Target, an NAD-dependent DNA ligase or one domain of it: MDIKELINRRRRQIVLHSYLYYQLNTNIISDHTYDAWCKELAELQQKHPEESGAVEYLCKEFKDFDGSTGFHLGDADHSSHDKAMRLLRYHEKRRGS

Starting antibody Fv: VH: QVQLVQSGAEVKKPGSSVKVSCKASGYTLTDYQNHWVRQAPGQGLEWIGYIFLVLSSTEYNQKFKDKATITADESTNTAYMELSSLRSEDTAVYYCARLNALGNYWGQGTLVTVSS VL: DIQMTQSPSTLSASVGDRVTITCSASSSVRRFHWYQQKPGKAPKLLIYTISNLASGVPARFSGSGSGTEFTLTISSLQPDDFATYYCHQSSSNPHTFGQGTKVEVK

Predicted structure:
């Protein structure tokens, strides 16, 4: 997987879990895991500035992303609610089976 | 346009039970935690618990675990809280609420008075 | 359980005053909010996630803090701002509220 694709997937992952945490008051991952993901993405973007700059998804919101907080990301994508519902329903099915 | 409308005030005797309803309109109750919070006369706010239908889950403050039962009916977009074995210290206004940052809505409150 | 302690419990102020209310949590919280309540009414969200103004809330309200220490500030108190204020954490179950701060006419 190229670095641009990886950054794009990590941004989308962080945005979705930021929505769950800050907007729905829930989480399917631990705070520790969420913090680690934020830090890893920030380091990935710093290490690969050209690839990071080429990722269109929320480019303004991630421009100066340092991994320290994701609360503003939780309302950055208007599709997050529908994505969150699909994720929560999938998670509930796996937990129940 | 978003509203949470609760059932009317109740006067109950000690040892009885009461079921308070909370009808949501303008959004789908299933997708959000529906919280219950109480406020005794002249006192602060106390969280009771929530139901979160998308996860088929309920959460309770341990203080209320044997007092309150939270349920919901998706077909009527209505949440319920039943209080059992009522005592005078259960006298309070009971609120249902959606406590999200991008949508914070409270019902008008239901006064439950427990007196002999 | 995370204990939330507000200071002061009661505050006398005049229109135009800068008002500051603090809230201390017994352990670190991230999902921290401020509510306003007037007699006979449900609480109204003012500030969500520490420092974000809720929709329709005047810019004279602001929130700050991190970890265990949080502050609500009203830059110039207006007549509509005499009310009771509650801090709220939703980081950990059970949710907990501060005991309230009543802002009243001096």

The site is mostly helical, with a loop from Asn25 to Ile28. The heavy chain reaches Gln23, this loop and the helical stretch from His81 to Arg95, while the light chain meets Tyr21, Tyr22, Asp35 and Phe71. Numbering is sequential along each chain, and residues without a chain label are the target's. All structures and binding effects come from computation rather than measurement.

## Candidate 1: heavy-chain 54

Heavy-chain Val54 to Asn is predicted to weaken binding greatly. The valine, in CDR-H2, rests against Met85, Leu88 and Arg89. The variant has no reliable pose, but a polar amide probably suits this largely greasy patch poorly.

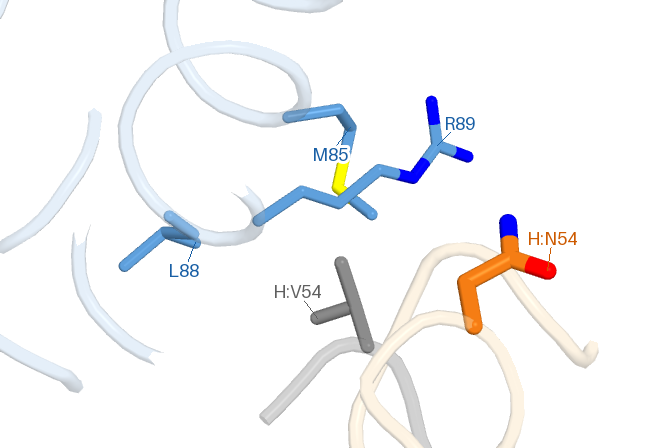
Heavy-chain Val54 to Asn beside Met85, Leu88 and Arg89, with the old side chain gray, the new orange and target residues blue. Here and below, any dashes link polar atoms that lie close in one sampled model; the discussion ignores those that don't recur across predictions.

## Candidate 2: light-chain 91

For the light-chain Ser91 to Gly variant, we'd expect binding on par with the starting design's. This CDR-L3 serine only grazes Tyr21, and glycine makes no lasting contact, so little seems at stake.

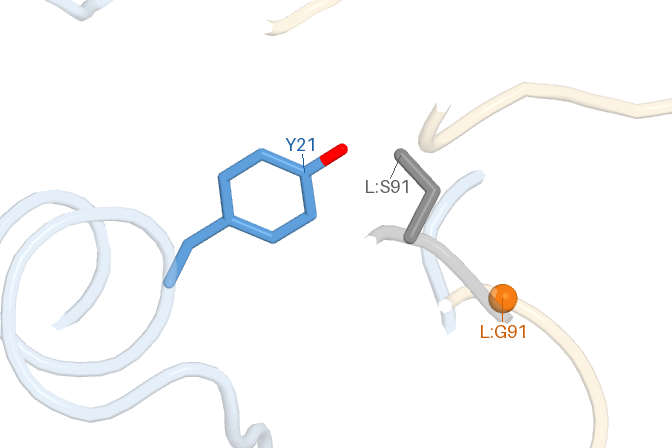
Light-chain Ser91 to Gly near Tyr21.

## Candidate 3: light-chain 48

With light-chain Tyr48 to Phe, the modelled binder appears to bind just as tightly. The framework tyrosine has no consistent contact, whereas phenylalanine leans on Phe71. Losses elsewhere, including light-chain Arg31 against Tyr22, may offset that gain.

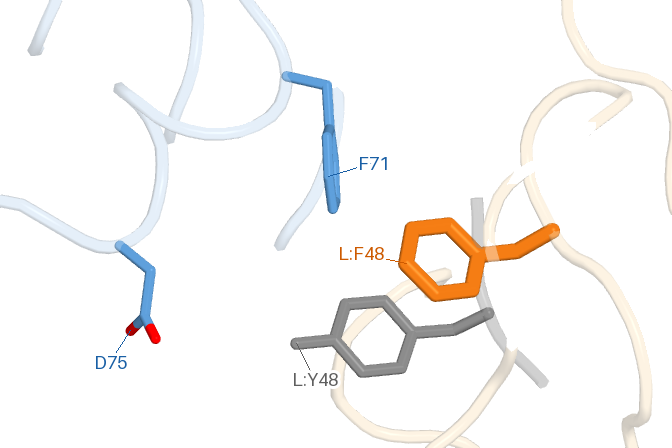
Light-chain Tyr48 to Phe near Phe71 and Asp75.

## Candidate 4: heavy-chain 33

Heavy-chain Gln33 to Thr sharply weakens predicted binding. This CDR-H1 glutamine hydrogen-bonds to the backbone of Asn25. Threonine may be too short to reach it, though the variant yields no trustworthy pose to check.

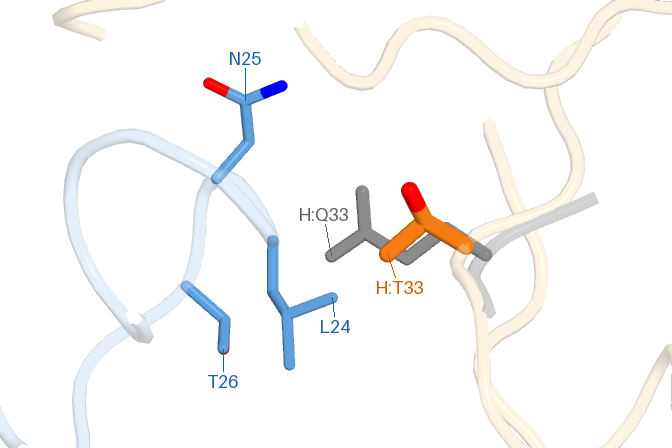
Heavy-chain Gln33 to Thr beside Leu24, Asn25 and Thr26.

## Candidate 5: heavy-chain 56 and 100, light-chain 30

For the variant combining heavy-chain Ser56 to Gly, heavy-chain Asn100 to Asp and light-chain Arg30 to Tyr, we'd expect weaker binding than the starting design's. In CDR-L1, the arginine lies against Tyr21 and forms a salt bridge with Asp35; the uncharged tyrosine turns to Tyr22 and Phe71 instead. In CDR-H3, aspartate loses the asparagine's hydrogen bond to the Gln23 backbone. Heavy-chain position 56 skims Glu92 either way. The lost salt bridge is a plausible cause, but the effects cannot be separated.

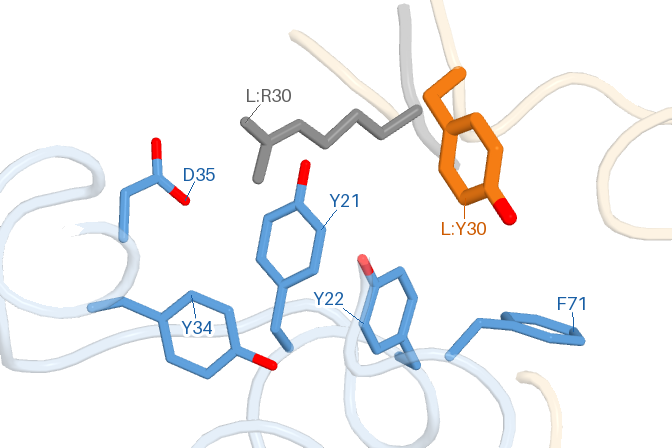
Light-chain Arg30 to Tyr with Tyr21, Tyr22, Tyr34, Asp35 and Phe71.

## Candidate 6: heavy-chain 32 and 55, light-chain 90

With heavy-chain Tyr32 to Leu, heavy-chain Leu55 to Ile and light-chain Ser90 to Phe, the binder is predicted to bind far less tightly. Originally the tyrosine sits against Leu24 and hydrogen-bonds to His81, the leucine touches Leu88, and the serine brushes Asn25. No dependable pose emerges. Losing the aromatic ring or crowding Asn25 could be responsible, but no mutation can be singled out.

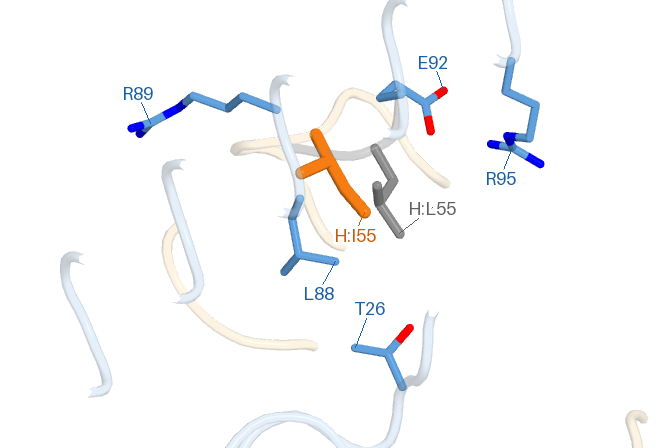
Heavy-chain Leu55 to Ile among Thr26, Leu88, Arg89, Glu92 and Arg95.

## Candidate 7: heavy-chain 54

Heavy-chain Val54 to Thr weakens predicted binding. Threonine keeps valine's branched shape and its contacts with Met85 and Leu88, but loses Arg89. It costs less than asparagine did, suggesting that both shape and nonpolar character matter here.

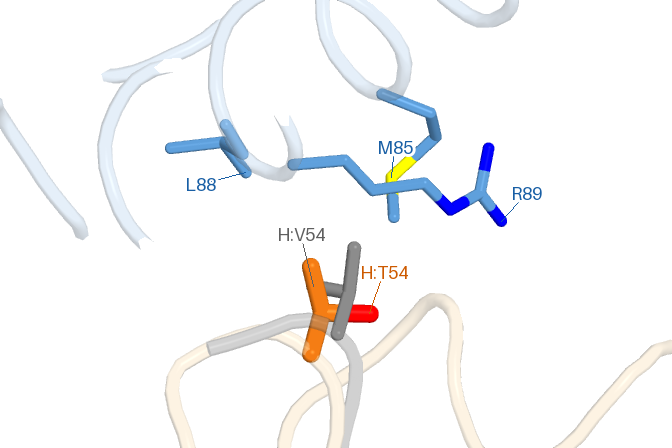
Heavy-chain Val54 to Thr beside Met85, Leu88 and Arg89.

## Candidate 8: heavy-chain 100

For the heavy-chain Asn100 to Ala variant, we'd expect binding to match the starting design's. Alanine still touches Gln23 but gives up the hydrogen bond to its backbone. Heavy-chain Ala101 and Leu102 gain backbone hydrogen bonds with Tyr22, which may compensate for this and other lost bonds.

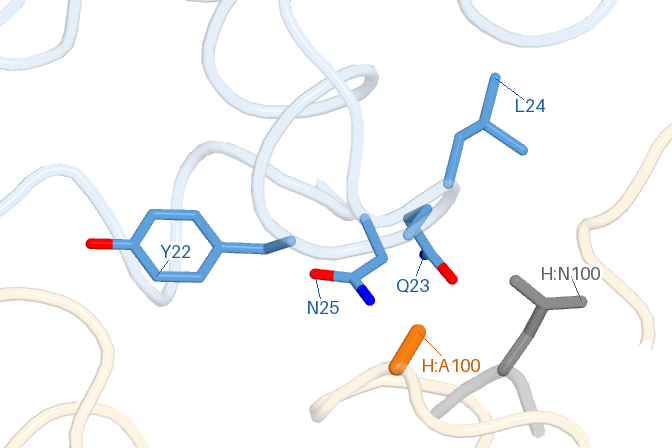
Heavy-chain Asn100 to Ala beside Tyr22, Gln23, Leu24 and Asn25.

## Candidate 9: light-chain 90

With light-chain Ser90 to Asp, the modelled binder appears to hold on equally well. A glancing contact with Asn25 becomes a hydrogen bond, whose value may be cancelled by the cost of drawing a carboxylate out of water.

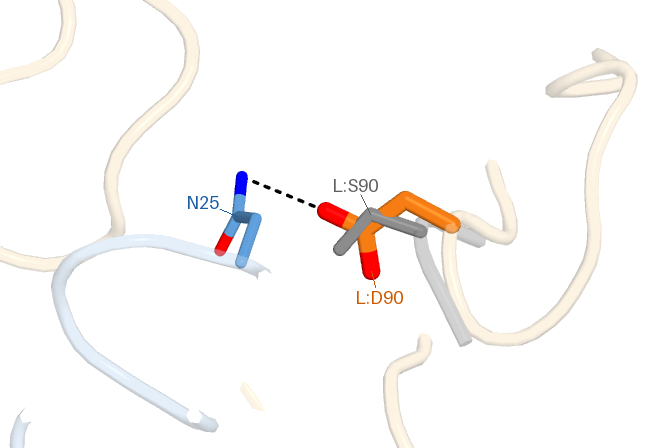
Light-chain Ser90 to Asp beside Asn25.

## Candidate 10: light-chain 31

Light-chain Arg31 to Val leaves predicted binding essentially unchanged. Valine keeps the contacts with Tyr21 and Tyr22, while losing Asn25 and the hydrogen bond to the Tyr21 backbone. Nonpolar contact with the tyrosines seems sufficient in this design.

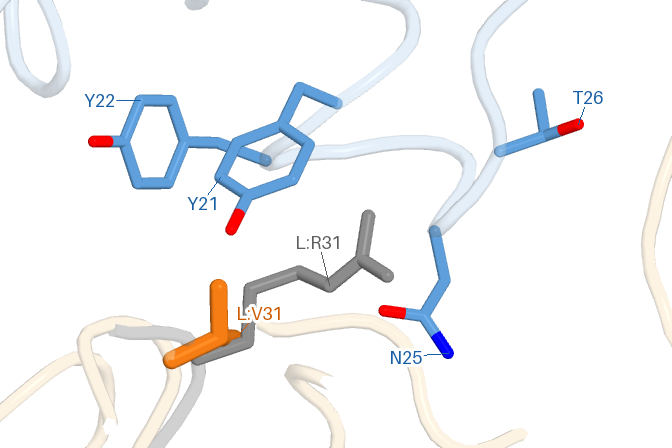
Light-chain Arg31 to Val with Tyr21, Tyr22, Asn25 and Thr26.

## Candidate 11: light-chain 90

For the light-chain Ser90 to Thr variant, expected binding is level with the starting design's. Both side chains only brush Asn25, so the added methyl group appears to find nothing useful.

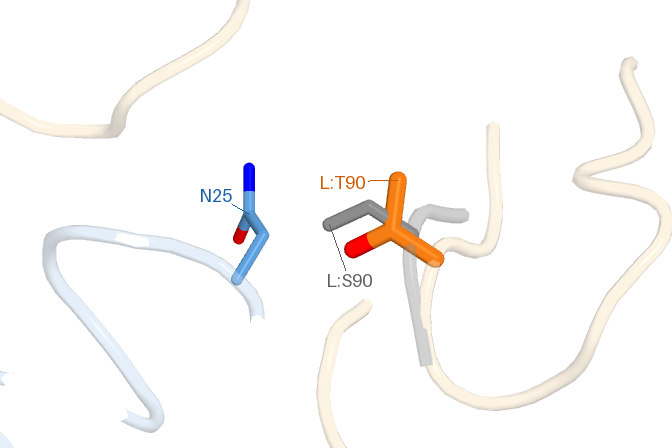
Light-chain Ser90 to Thr beside Asn25.

## Candidate 12: heavy-chain 31

With heavy-chain Asp31 to Trp, the binder is predicted to bind much less tightly. The CDR-H1 aspartate hydrogen-bonds to His81 and nestles against Met85. The variant has no convincing pose; a bulky indole may both forfeit the bond and crowd the helix.

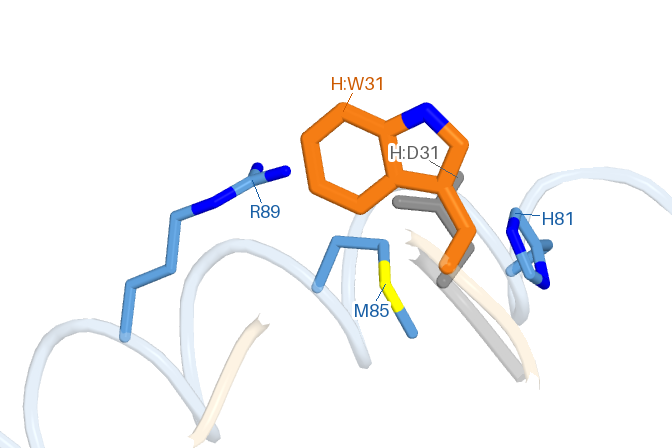
Heavy-chain Asp31 to Trp, laid onto the earlier design's pose, with His81, Met85 and Arg89.

## Candidate 13: heavy-chain 101

Heavy-chain Ala101 to Pro strengthens predicted binding. Alanine hardly reaches Tyr22 and Gln23, whereas the proline ring settles against both. Proline also restricts the backbone and may hold CDR-H3 in a suitable shape. Although heavy-chain Val54 loses touch with Met85, this becomes the best design so far.

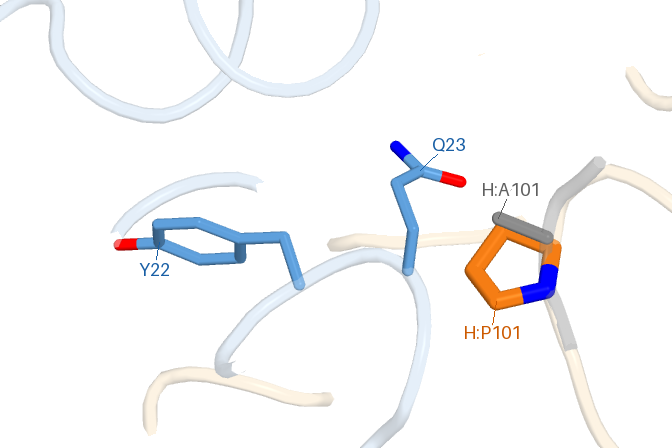
Heavy-chain Ala101 to Pro beside Tyr22 and Gln23.

## Candidate 14: heavy-chain 55

For the heavy-chain Leu55 to Arg variant, we'd expect much stronger binding than for the best design so far. Leucine touches Leu88, and its backbone hydrogen-bonds to Arg95. Arginine loses that bond but keeps Leu88, forms a salt bridge with Glu92, and hydrogen-bonds to Thr26 and the Asn27 backbone. Its long stem and charged tip thus span helix and loop, apparently outweighing the like charge of nearby Arg95. The mutation is carried forward alongside heavy-chain Pro101.

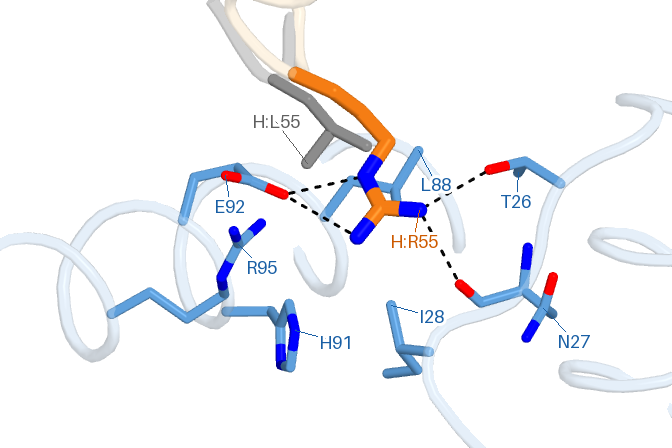
Heavy-chain Leu55 to Arg among Thr26, Asn27, Ile28, Leu88, His91, Glu92 and Arg95.

## Candidate 15: heavy-chain 100 and 103, light-chain 48

With heavy-chain Asn100 to Ala, heavy-chain Gly103 to Ser and light-chain Tyr48 to Pro, the modelled binder appears to bind more tightly. Alanine trades the hydrogen bond to the Gln23 backbone for close contact with Gln23 and Asn25. Serine touches Gln23, where glycine had no steady partner, and proline meets Phe71, where tyrosine only grazed Asp75. Heavy-chain Leu102 also gains packing and a backbone hydrogen bond with Tyr22. The alanine alone was neutral in the starting design, and this candidate cannot apportion credit. All three mutations join the best design so far.

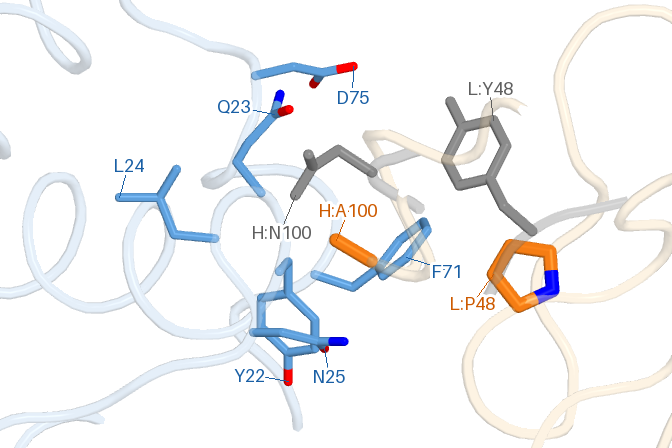
Heavy-chain Asn100 to Ala and light-chain Tyr48 to Pro with Tyr22, Gln23, Leu24, Asn25, Phe71 and Asp75.

## Candidate 16: heavy-chain 55

Heavy-chain Arg55 to His weakens predicted binding. Histidine stays against Leu88 and Glu92 and hydrogen-bonds to His91 and Arg95, but loses the Glu92 salt bridge and the bonds to Thr26 and Asn27. Heavy-chain Asp31 also loses a salt bridge with Arg89. A shorter, mostly neutral side chain seems unable to link helix and loop, and the arginine stays.

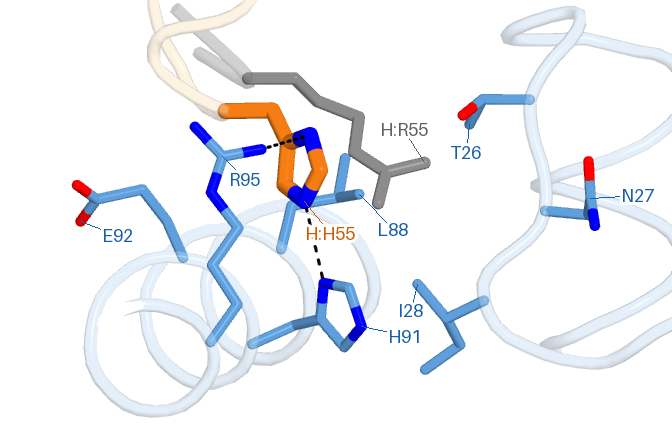
Heavy-chain Arg55 to His among Thr26, Asn27, Ile28, Leu88, His91, Glu92 and Arg95.

## Candidate 17: heavy-chain 103

For the heavy-chain Ser103 to Gly variant, we'd expect binding comparable to that of the best design so far. Serine's contact with Gln23 fades to a light touch on Tyr22 and Gln23. The gain in candidate 15 therefore probably comes from one or both of its other mutations. With no advantage in reverting, the serine remains.

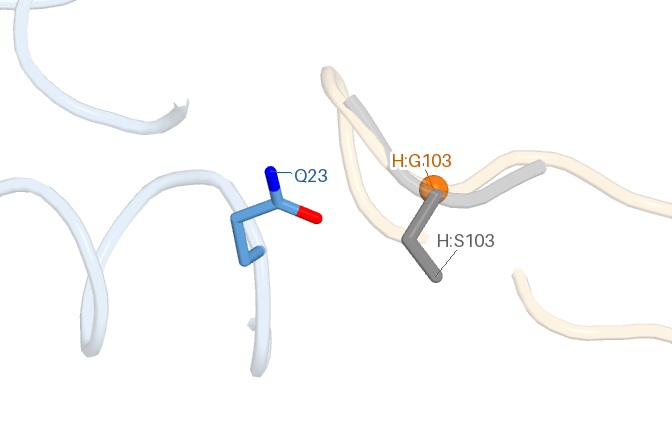
Heavy-chain Ser103 to Gly beside Gln23.

## Candidate 18: heavy-chain 32, 33 and 102

With heavy-chain Tyr32 to Phe, Gln33 to Glu and Leu102 to Pro, the binder is predicted to bind less tightly. Phenylalanine keeps Leu24 and His81 but lacks the hydroxyl that bonds to His81. Glutamate still hydrogen-bonds to Asn25, though no longer to its backbone. Proline, having no backbone NH, loses the leucine's hydrogen bond with Tyr22, and it retains Gln23 and Phe71 while losing Tyr22, Gly74 and Asp75. Any of these changes could contribute, and none is kept.

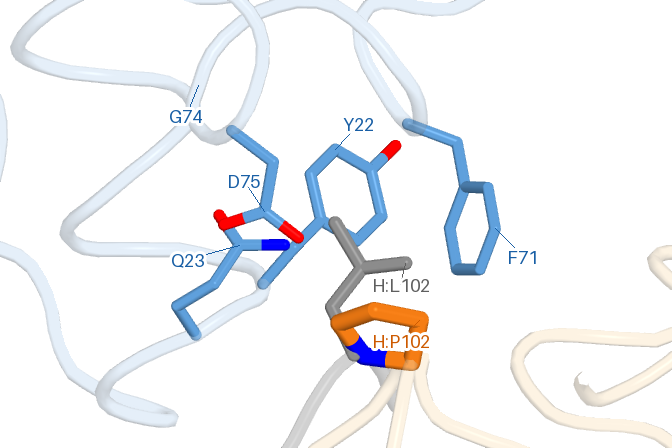
Heavy-chain Leu102 to Pro with Tyr22, Gln23, Phe71, Gly74 and Asp75.

## The resulting design

Candidate 15 is the best overall, with a confidently modelled interface and far stronger predicted binding than the start. It carries heavy-chain Leu55 to Arg, Asn100 to Ala, Ala101 to Pro and Gly103 to Ser, plus light-chain Tyr48 to Pro.

Its sequence: VH: QVQLVQSGAEVKKPGSSVKVSCKASGYTLTDYQNHWVRQAPGQGLEWIGYIFLVRSSTEYNQKFKDKATITADESTNTAYMELSSLRSEDTAVYYCARLAPLSNYWGQGTLVTVSS VL: DIQMTQSPSTLSASVGDRVTITCSASSSVRRFHWYQQKPGKAPKLLIPTISNLASGVPARFSGSGSGTEFTLTISSLQPDDFATYYCHQSSSNPHTFGQGTKVEVK

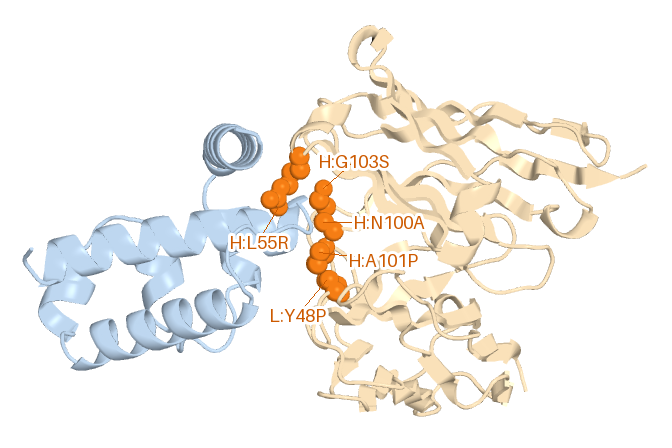
The whole final complex, with the target pale blue, the binder pale orange and side chains that differ from the start as orange spheres.

## What this target wants

The predictions favor a long, positively charged side chain at heavy-chain 55, joining Glu92 to the loop at Thr26 and Asn27. Beside it, heavy-chain 54 prefers nonpolar valine against Leu88. They also favor keeping heavy-chain Asp31 at His81 and Arg89, heavy-chain Gln33 at the Asn25 backbone, and proline at heavy-chain 101 against Tyr22.

Support is less direct, coming only from combined mutations, for heavy-chain Tyr32 at His81, heavy-chain Ala100 and Leu102 around Tyr22 and Gln23, light-chain Pro48 on Phe71, and light-chain Arg30 at Asp35. Light-chain 31, 90 and 91 and heavy-chain 103 tolerate the single changes tried.

The predictions argue against polar residues at heavy-chain 54, a bulky ring at heavy-chain 31, a short side chain at heavy-chain 33, and giving up the arginine's reach and charge at heavy-chain 55.